Side-chain replacements in a minibinder against a CDGSH zinc finger protein

The target is the iron-binding zinc finger CDGSH type domain-containing protein from Nocardioides.

Target sequence: MSTPRPAGGRGEPAGAPSAEETGHPDVILCPGGPMLLRGDHVVTDEDGRRHRTTRPVSAVCRCGKSAIKPWCDGTHKVLPPQARP

Starting binder sequence: NLQNKFIELIMNLAIVGYKLDQVEQKQQQGQHQQQQEIDKLEASIKNYKKEFKKLKKKSGKYKYYARIIQEMITYNLKIVKKLKKQLKKIKKNQ

All structures and binding effects here were computed rather than measured, and they may be mistaken.

Binding-wise, the M11E/Q22H/Y75D variant was predicted to be greatly improved over the start, and it became the working design. On binder helix 1, E11 kept methionine's packing against target C30 and P34 and hydrogen-bonded to target H76. On helix 3, D75 gave up tyrosine's hydrogen bond to the target T54 backbone for a salt bridge with target R55. Binder H22 made no lasting contact, so the two acids probably mattered most, though neither was tested alone.

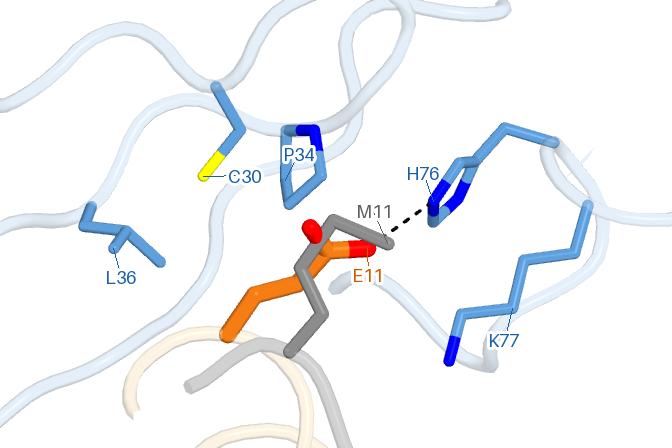
M11E, with the old side chain in gray, the new one in orange, and target C30, P34, L36, H76 and K77 in blue. Each close-up shows one of several predicted models, with close polar atoms joined by dashes; the discussion ignores those that don't recur across predictions.

What Y18W/Y64G/I79V did to predicted binding, relative to the working design, was reduce it. Binder W18 lay against target I68 and W71 as tyrosine had, and V79 still met target R55. Glycine at binder 64 lost the ring's packing on target H24 and P25 and its hydrogen bond to the P25 backbone. Either that loss or the extra bulk at 18 could have been responsible.

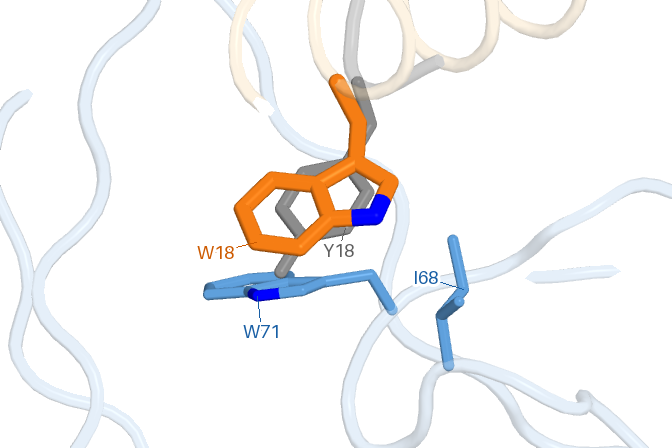
Y18W beside target I68 and W71.

Note that N12Y/K61Y/Y62R/I68W was expected to leave the complex about as stable as before, and it was not kept. Binder W68 spread across target H24, P25, I28, R38 and V57, where isoleucine had reached only R38. However, binder positions 12 and 64 lost their hydrogen bonds to target K77 and P25, perhaps offsetting the added packing. The two loop replacements stayed off the target.

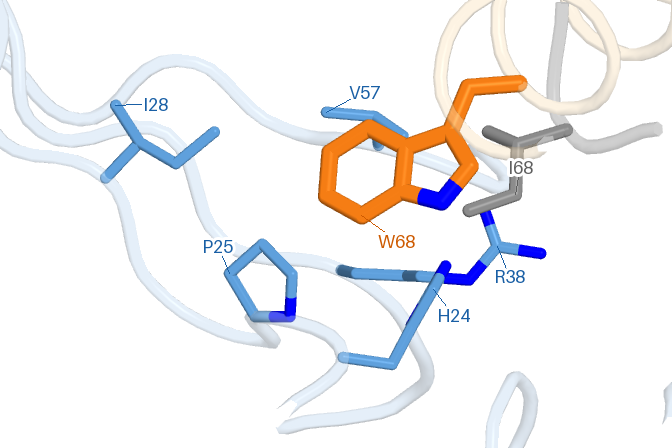
Binder I68W among target H24, P25, I28, R38 and V57.

In modelled binding, the E11Y variant was severely impaired. Tyrosine still packed against target C30 and P34 and hydrogen-bonded to H76, and it added packing on target H76 and K77, so the contacts do not explain the drop. Possibly a rigid aromatic ring fits this site less comfortably than a flexible chain.

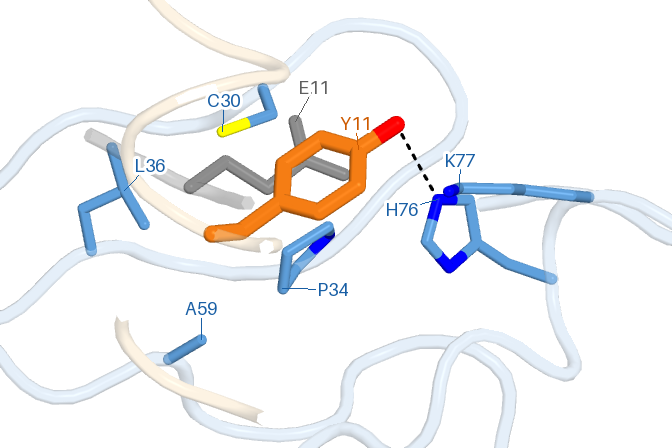
E11Y with target C30, P34, H76 and K77.

What Y18N did to computed binding was improve it, and the replacement joined the working design. Tyrosine had rested on target I68 and W71. Asparagine kept the W71 contact and hydrogen-bonded to the backbone of target A59 and C72, while binder I15 gained packing on target G74. A short amide can both donate and accept hydrogen bonds, which apparently suited this exposed backbone well enough to outweigh contacts lost at binder G17 and Y64.

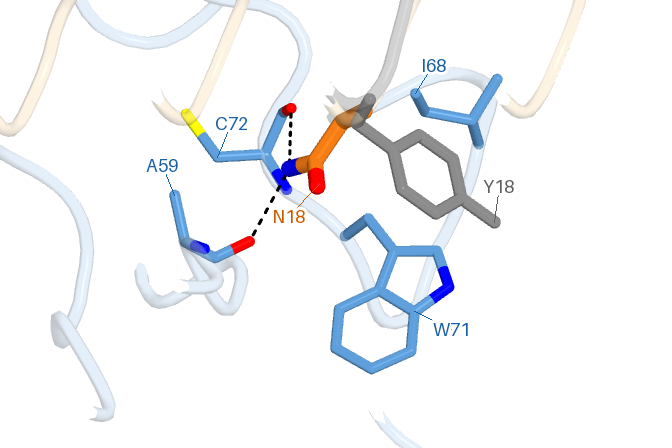
Y18N with target A59, I68, W71 and C72.

A14Y/H22E/I79D was expected to weaken the complex greatly. Binder A14 had sat against target V57 and A59; tyrosine met target S58, A59 and C72 instead, and the binder shifted its placement. Binder E22 lost the contact histidine now made with target I68, while D79 formed a salt bridge with target R55. Crowding at 14 is a plausible cause, but it was not isolated.

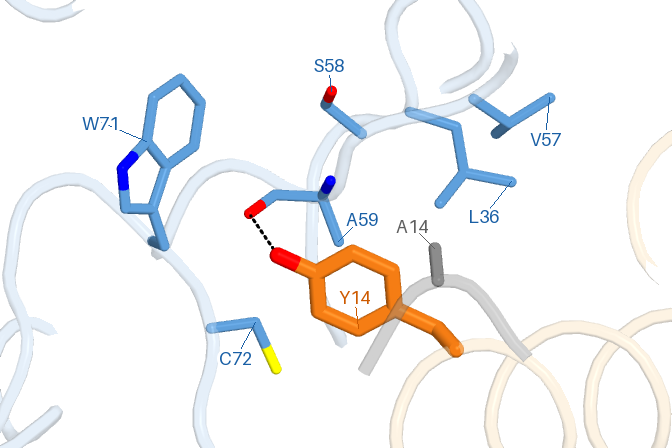
A14Y near target V57, S58, A59 and C72.

Binding-wise, Q3K was predicted to be essentially unchanged, and the working design kept Q3. Neither glutamine nor lysine settled against the target from this early position in helix 1, so the added charge had no evident partner.

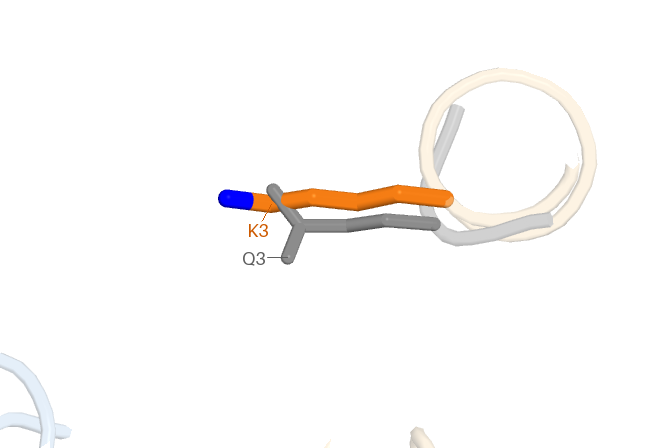
Q3K, with no target residue near enough to be drawn.

What E11K/N12D/E24P/E71R did to predicted binding was essentially nothing, and it was set aside. Binder K11 retained packing on target C30, P34 and L36 without the H76 hydrogen bond, and binder R71 lost the salt bridge to target R38. Binder D12 turned a hydrogen bond with target K77 into a salt bridge, possibly compensating, while the proline stayed clear of the target. Neither lost interaction looked indispensable in this combination.

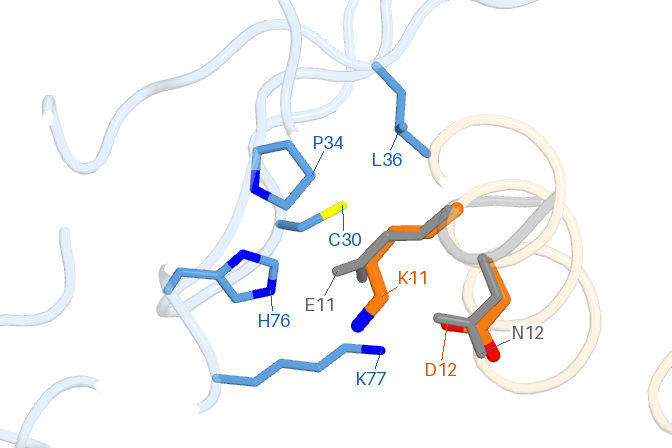
E11K and N12D with target C30, P34, L36, H76 and K77.

Note that I10V/D21W/E24P/E71N was expected to make the complex much weaker. Binder D21 had hydrogen-bonded to target T54 and paired with target R55, whereas tryptophan only grazed them. Binder V10 kept isoleucine's partners, and N71 lost the bridge to target R38. Since the previous variant had tolerated both the proline and the loss of that bridge, D21W is the leading suspect.

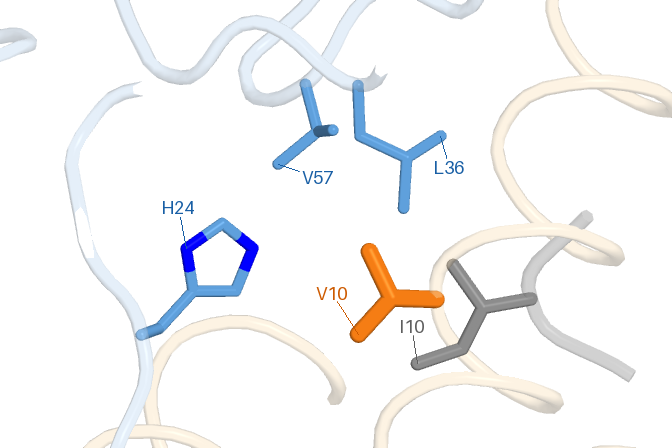
I10V with target H24, L36 and V57.

In computed binding, L41Y/G60T/Y65L/I79L was about level with the working design and was not adopted. Binder positions 41 and 60 were off the interface before and after. Binder L65 lost tyrosine's contact with target P25, and L79 only brushed target R55, suggesting that the old packing at these spots contributed little.

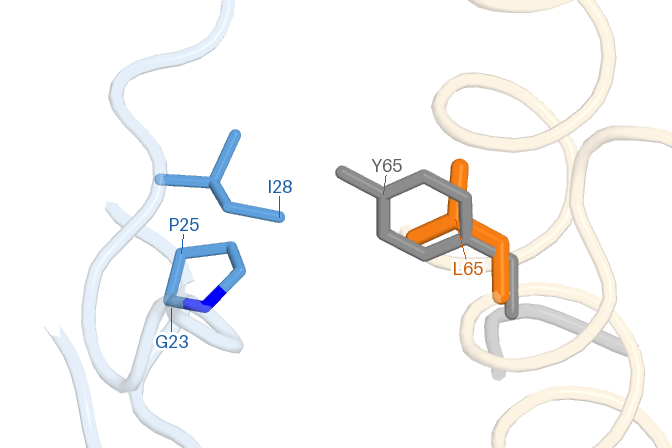
Y65L near target G23, P25 and I28.

What K19L did to modelled binding was next to nothing, so the working design stayed as it was. Lysine had both packed against target D73 and hydrogen-bonded to its backbone, and leucine kept only the packing. A hydrogen bond from a flexible lysine may be worth little when water can take its place.

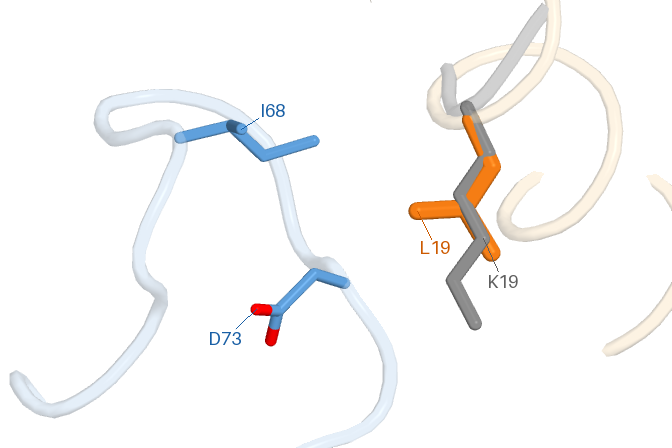
K19L beside target I68 and D73.

E11T/N12D/N18R/I68K was expected to weaken the complex. Binder R18 lay on target I68 and W71 without asparagine's hydrogen bonds to the target backbone, and binder T11 no longer reached target C30 or H76. Binder K68 moved from target R38 to V57, while binder D12 paired with target K77. Losing the bonds at 18 fits the earlier gain from Y18N, although the other replacements may share the blame.

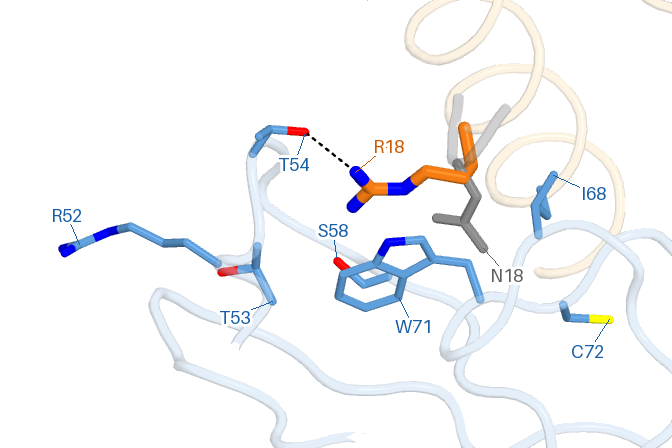
N18R with target T54, S58, I68, W71 and C72.

Binding-wise, I10M/N12S/Y64S/Y65F came out much the same in the predictions and was not carried forward. Binder M10 swapped target L36 and V57 for I28, and binder S12 lost the hydrogen bond to target K77. Meanwhile, binder S64 bonded to the target T22 backbone, and the new phenylalanine covered target H24 and P25. Gains along this target loop may have balanced the losses.

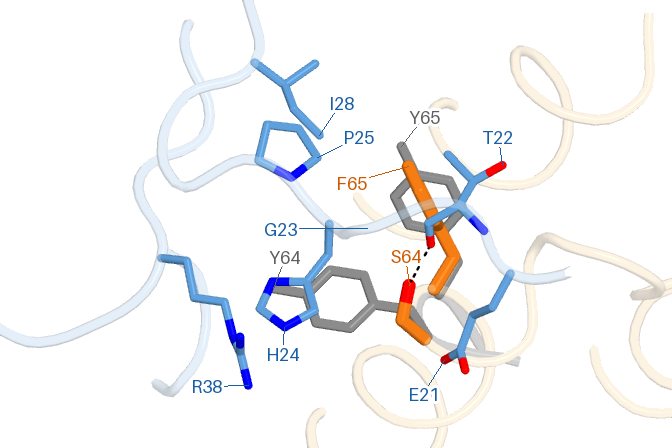
Y64S and Y65F along target T22, G23, H24 and P25.

What N4M/K19L/Q70K/I79L did to predicted binding was improve it, and all four replacements entered the working design. Binder M4 reached target P31, a nonpolar ring that asparagine had not engaged. Binder L19 kept packing on target D73, binder L79 only skimmed target R55, and the new lysine found no partner. K19L had been neutral alone and I79L neutral in a group, which points toward M4 without proving it.

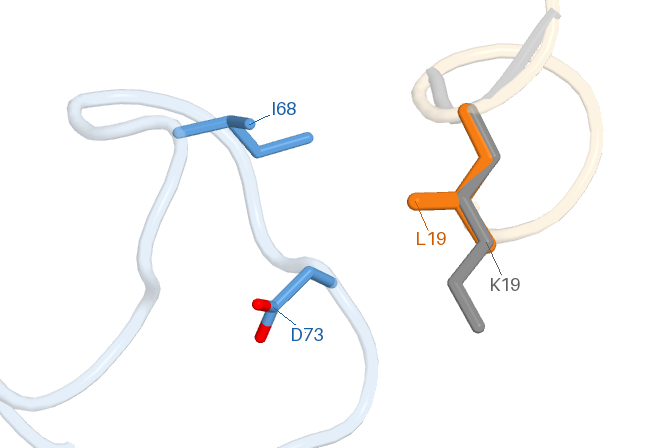
K19L shown with target I68 and D73.

Note that M4V/N12D/G17W/M72Y was expected to leave the complex's strength about unchanged, and it was not kept. The binder shifted, with W17 hydrogen-bonding to target T54, Y72 to the target V57 backbone, and both leaning on target R55. Binder D12 again paired with target K77. Against that, binder V4 lost target P31 and binder D21 lost its bond to target T54, so the changes may have cancelled out.

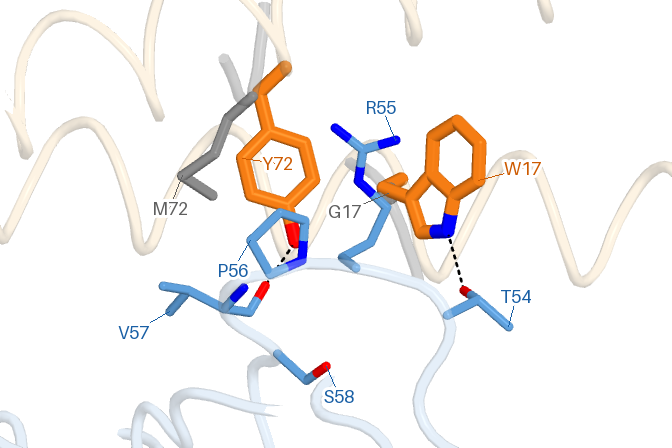
M72Y and G17W around target T54, R55, P56 and V57.

For modelled binding, Y64L was effectively unchanged, and tyrosine stayed. Leucine rested on target T22 and G23 instead of H24, which binder Y65 picked up. The salt bridge between binder E71 and target R38 disappeared, again with no clear cost.

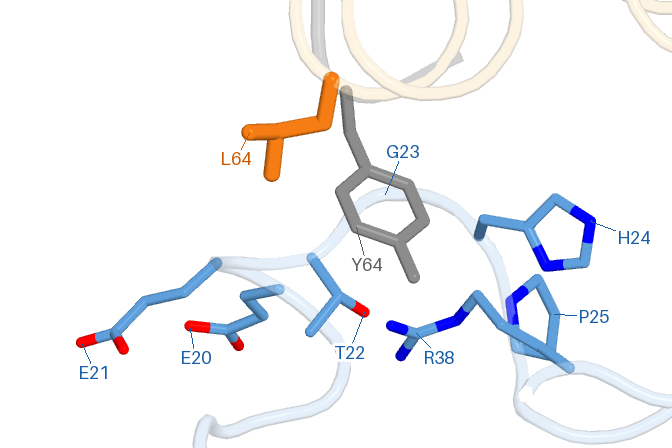
Y64L near target T22, G23, H24 and R38.

What A14F/K61T/D75H did to computed binding was reduce it sharply. Binder F14 still touched target V57, but the binder moved, as it had with tyrosine there. Binder H75 lost aspartate's salt bridge to target R55 and its packing on target P56, while binder T61 hardly reached target E20. Both crowding at 14 and the missing charge at 75 are reasonable explanations, and this variant cannot separate them.

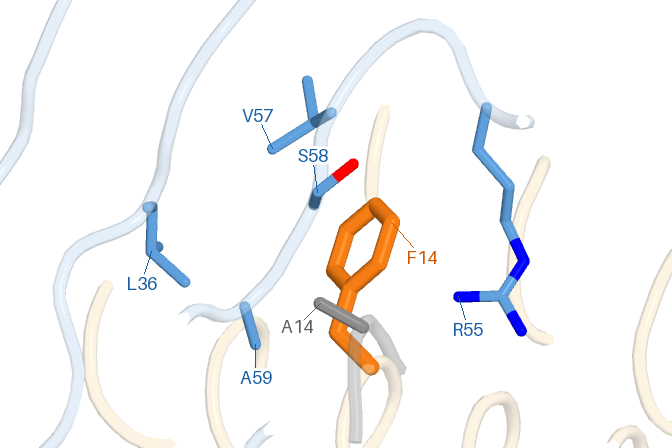
A14F with target L36, R55, V57, S58 and A59.

K61V was expected to leave the complex much as it was, and it was not taken up. Neither side chain held a contact with the target from this binder loop, so removing the charge presumably disturbed nothing at the interface.

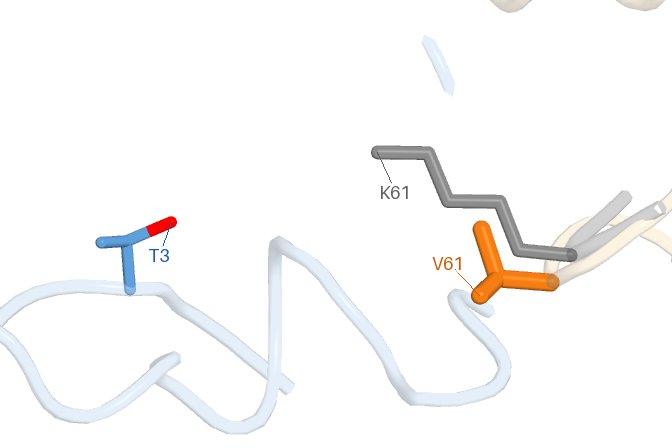
K61V with target T3.

Binding-wise, I10L/G17A/L79Y was predicted to be about the same and was not retained. Binder L10 kept the packing on target L36 and V57. Binder A17 and Y79 settled against target R55, and binder N76 gained a hydrogen bond to it. Perhaps this added little because two binder aspartates already held that arginine.

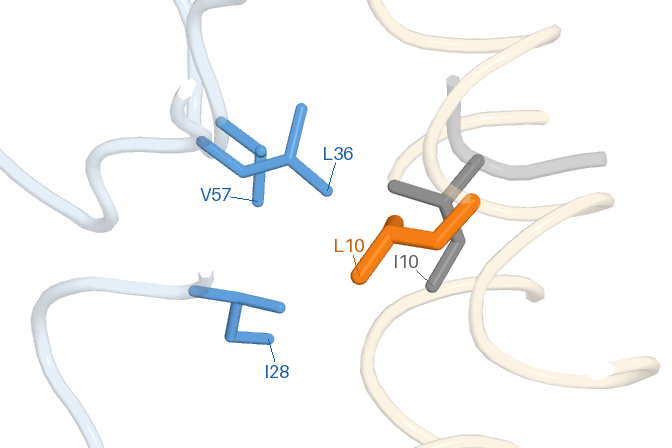
I10L with target I28, L36 and V57.

The best design overall carried N4M/M11E/Y18N/K19L/Q22H/Q70K/Y75D/I79L. It was predicted to bind far better than the start, and its interface was modelled with confidence.

Final sequence: NLQMKFIELIENLAIVGNLLDHVEQKQQQGQHQQQQEIDKLEASIKNYKKEFKKLKKKSGKYKYYARIIKEMITDNLKLVKKLKKQLKKIKKNQ

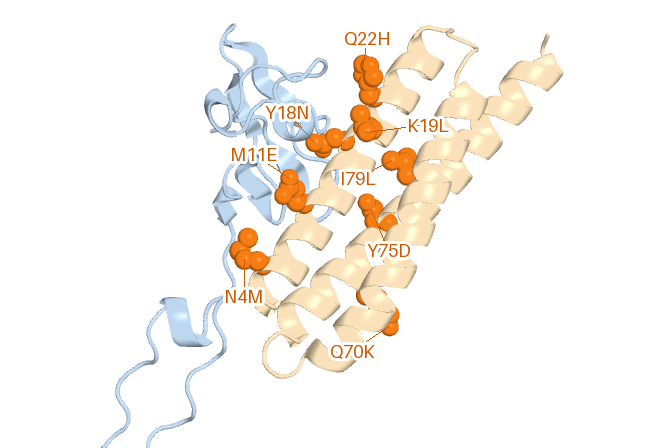
The final complex, with the target in pale blue, the binder in pale orange, and side chains that differ from the start as orange spheres.

For this target, the predictions favor well-placed polar groups on binder helices 1 and 3. The clearest case is asparagine at 18, bonding to the backbone of target A59 and C72. They also favor aspartates at 21 and 75 around target R55, and glutamate at 11 against target C30, P34 and H76, though much of that evidence came from combined replacements. Nonpolar support comes from an aliphatic residue at binder 10, alanine at 14 and methionine at 72 around target V57, isoleucine at 15 along target C72 to G74, and probably methionine at 4 on target P31.

The predictions argue against tyrosine at binder 11 and, less directly, against aromatic rings at 14, large residues at 18, and giving up either aspartate. Binder positions 3, 19, 61 and 65 were tolerant, as was 64 to leucine or serine, and extra packing at 17, 68 or 79 brought no net predicted gain in the combinations tried.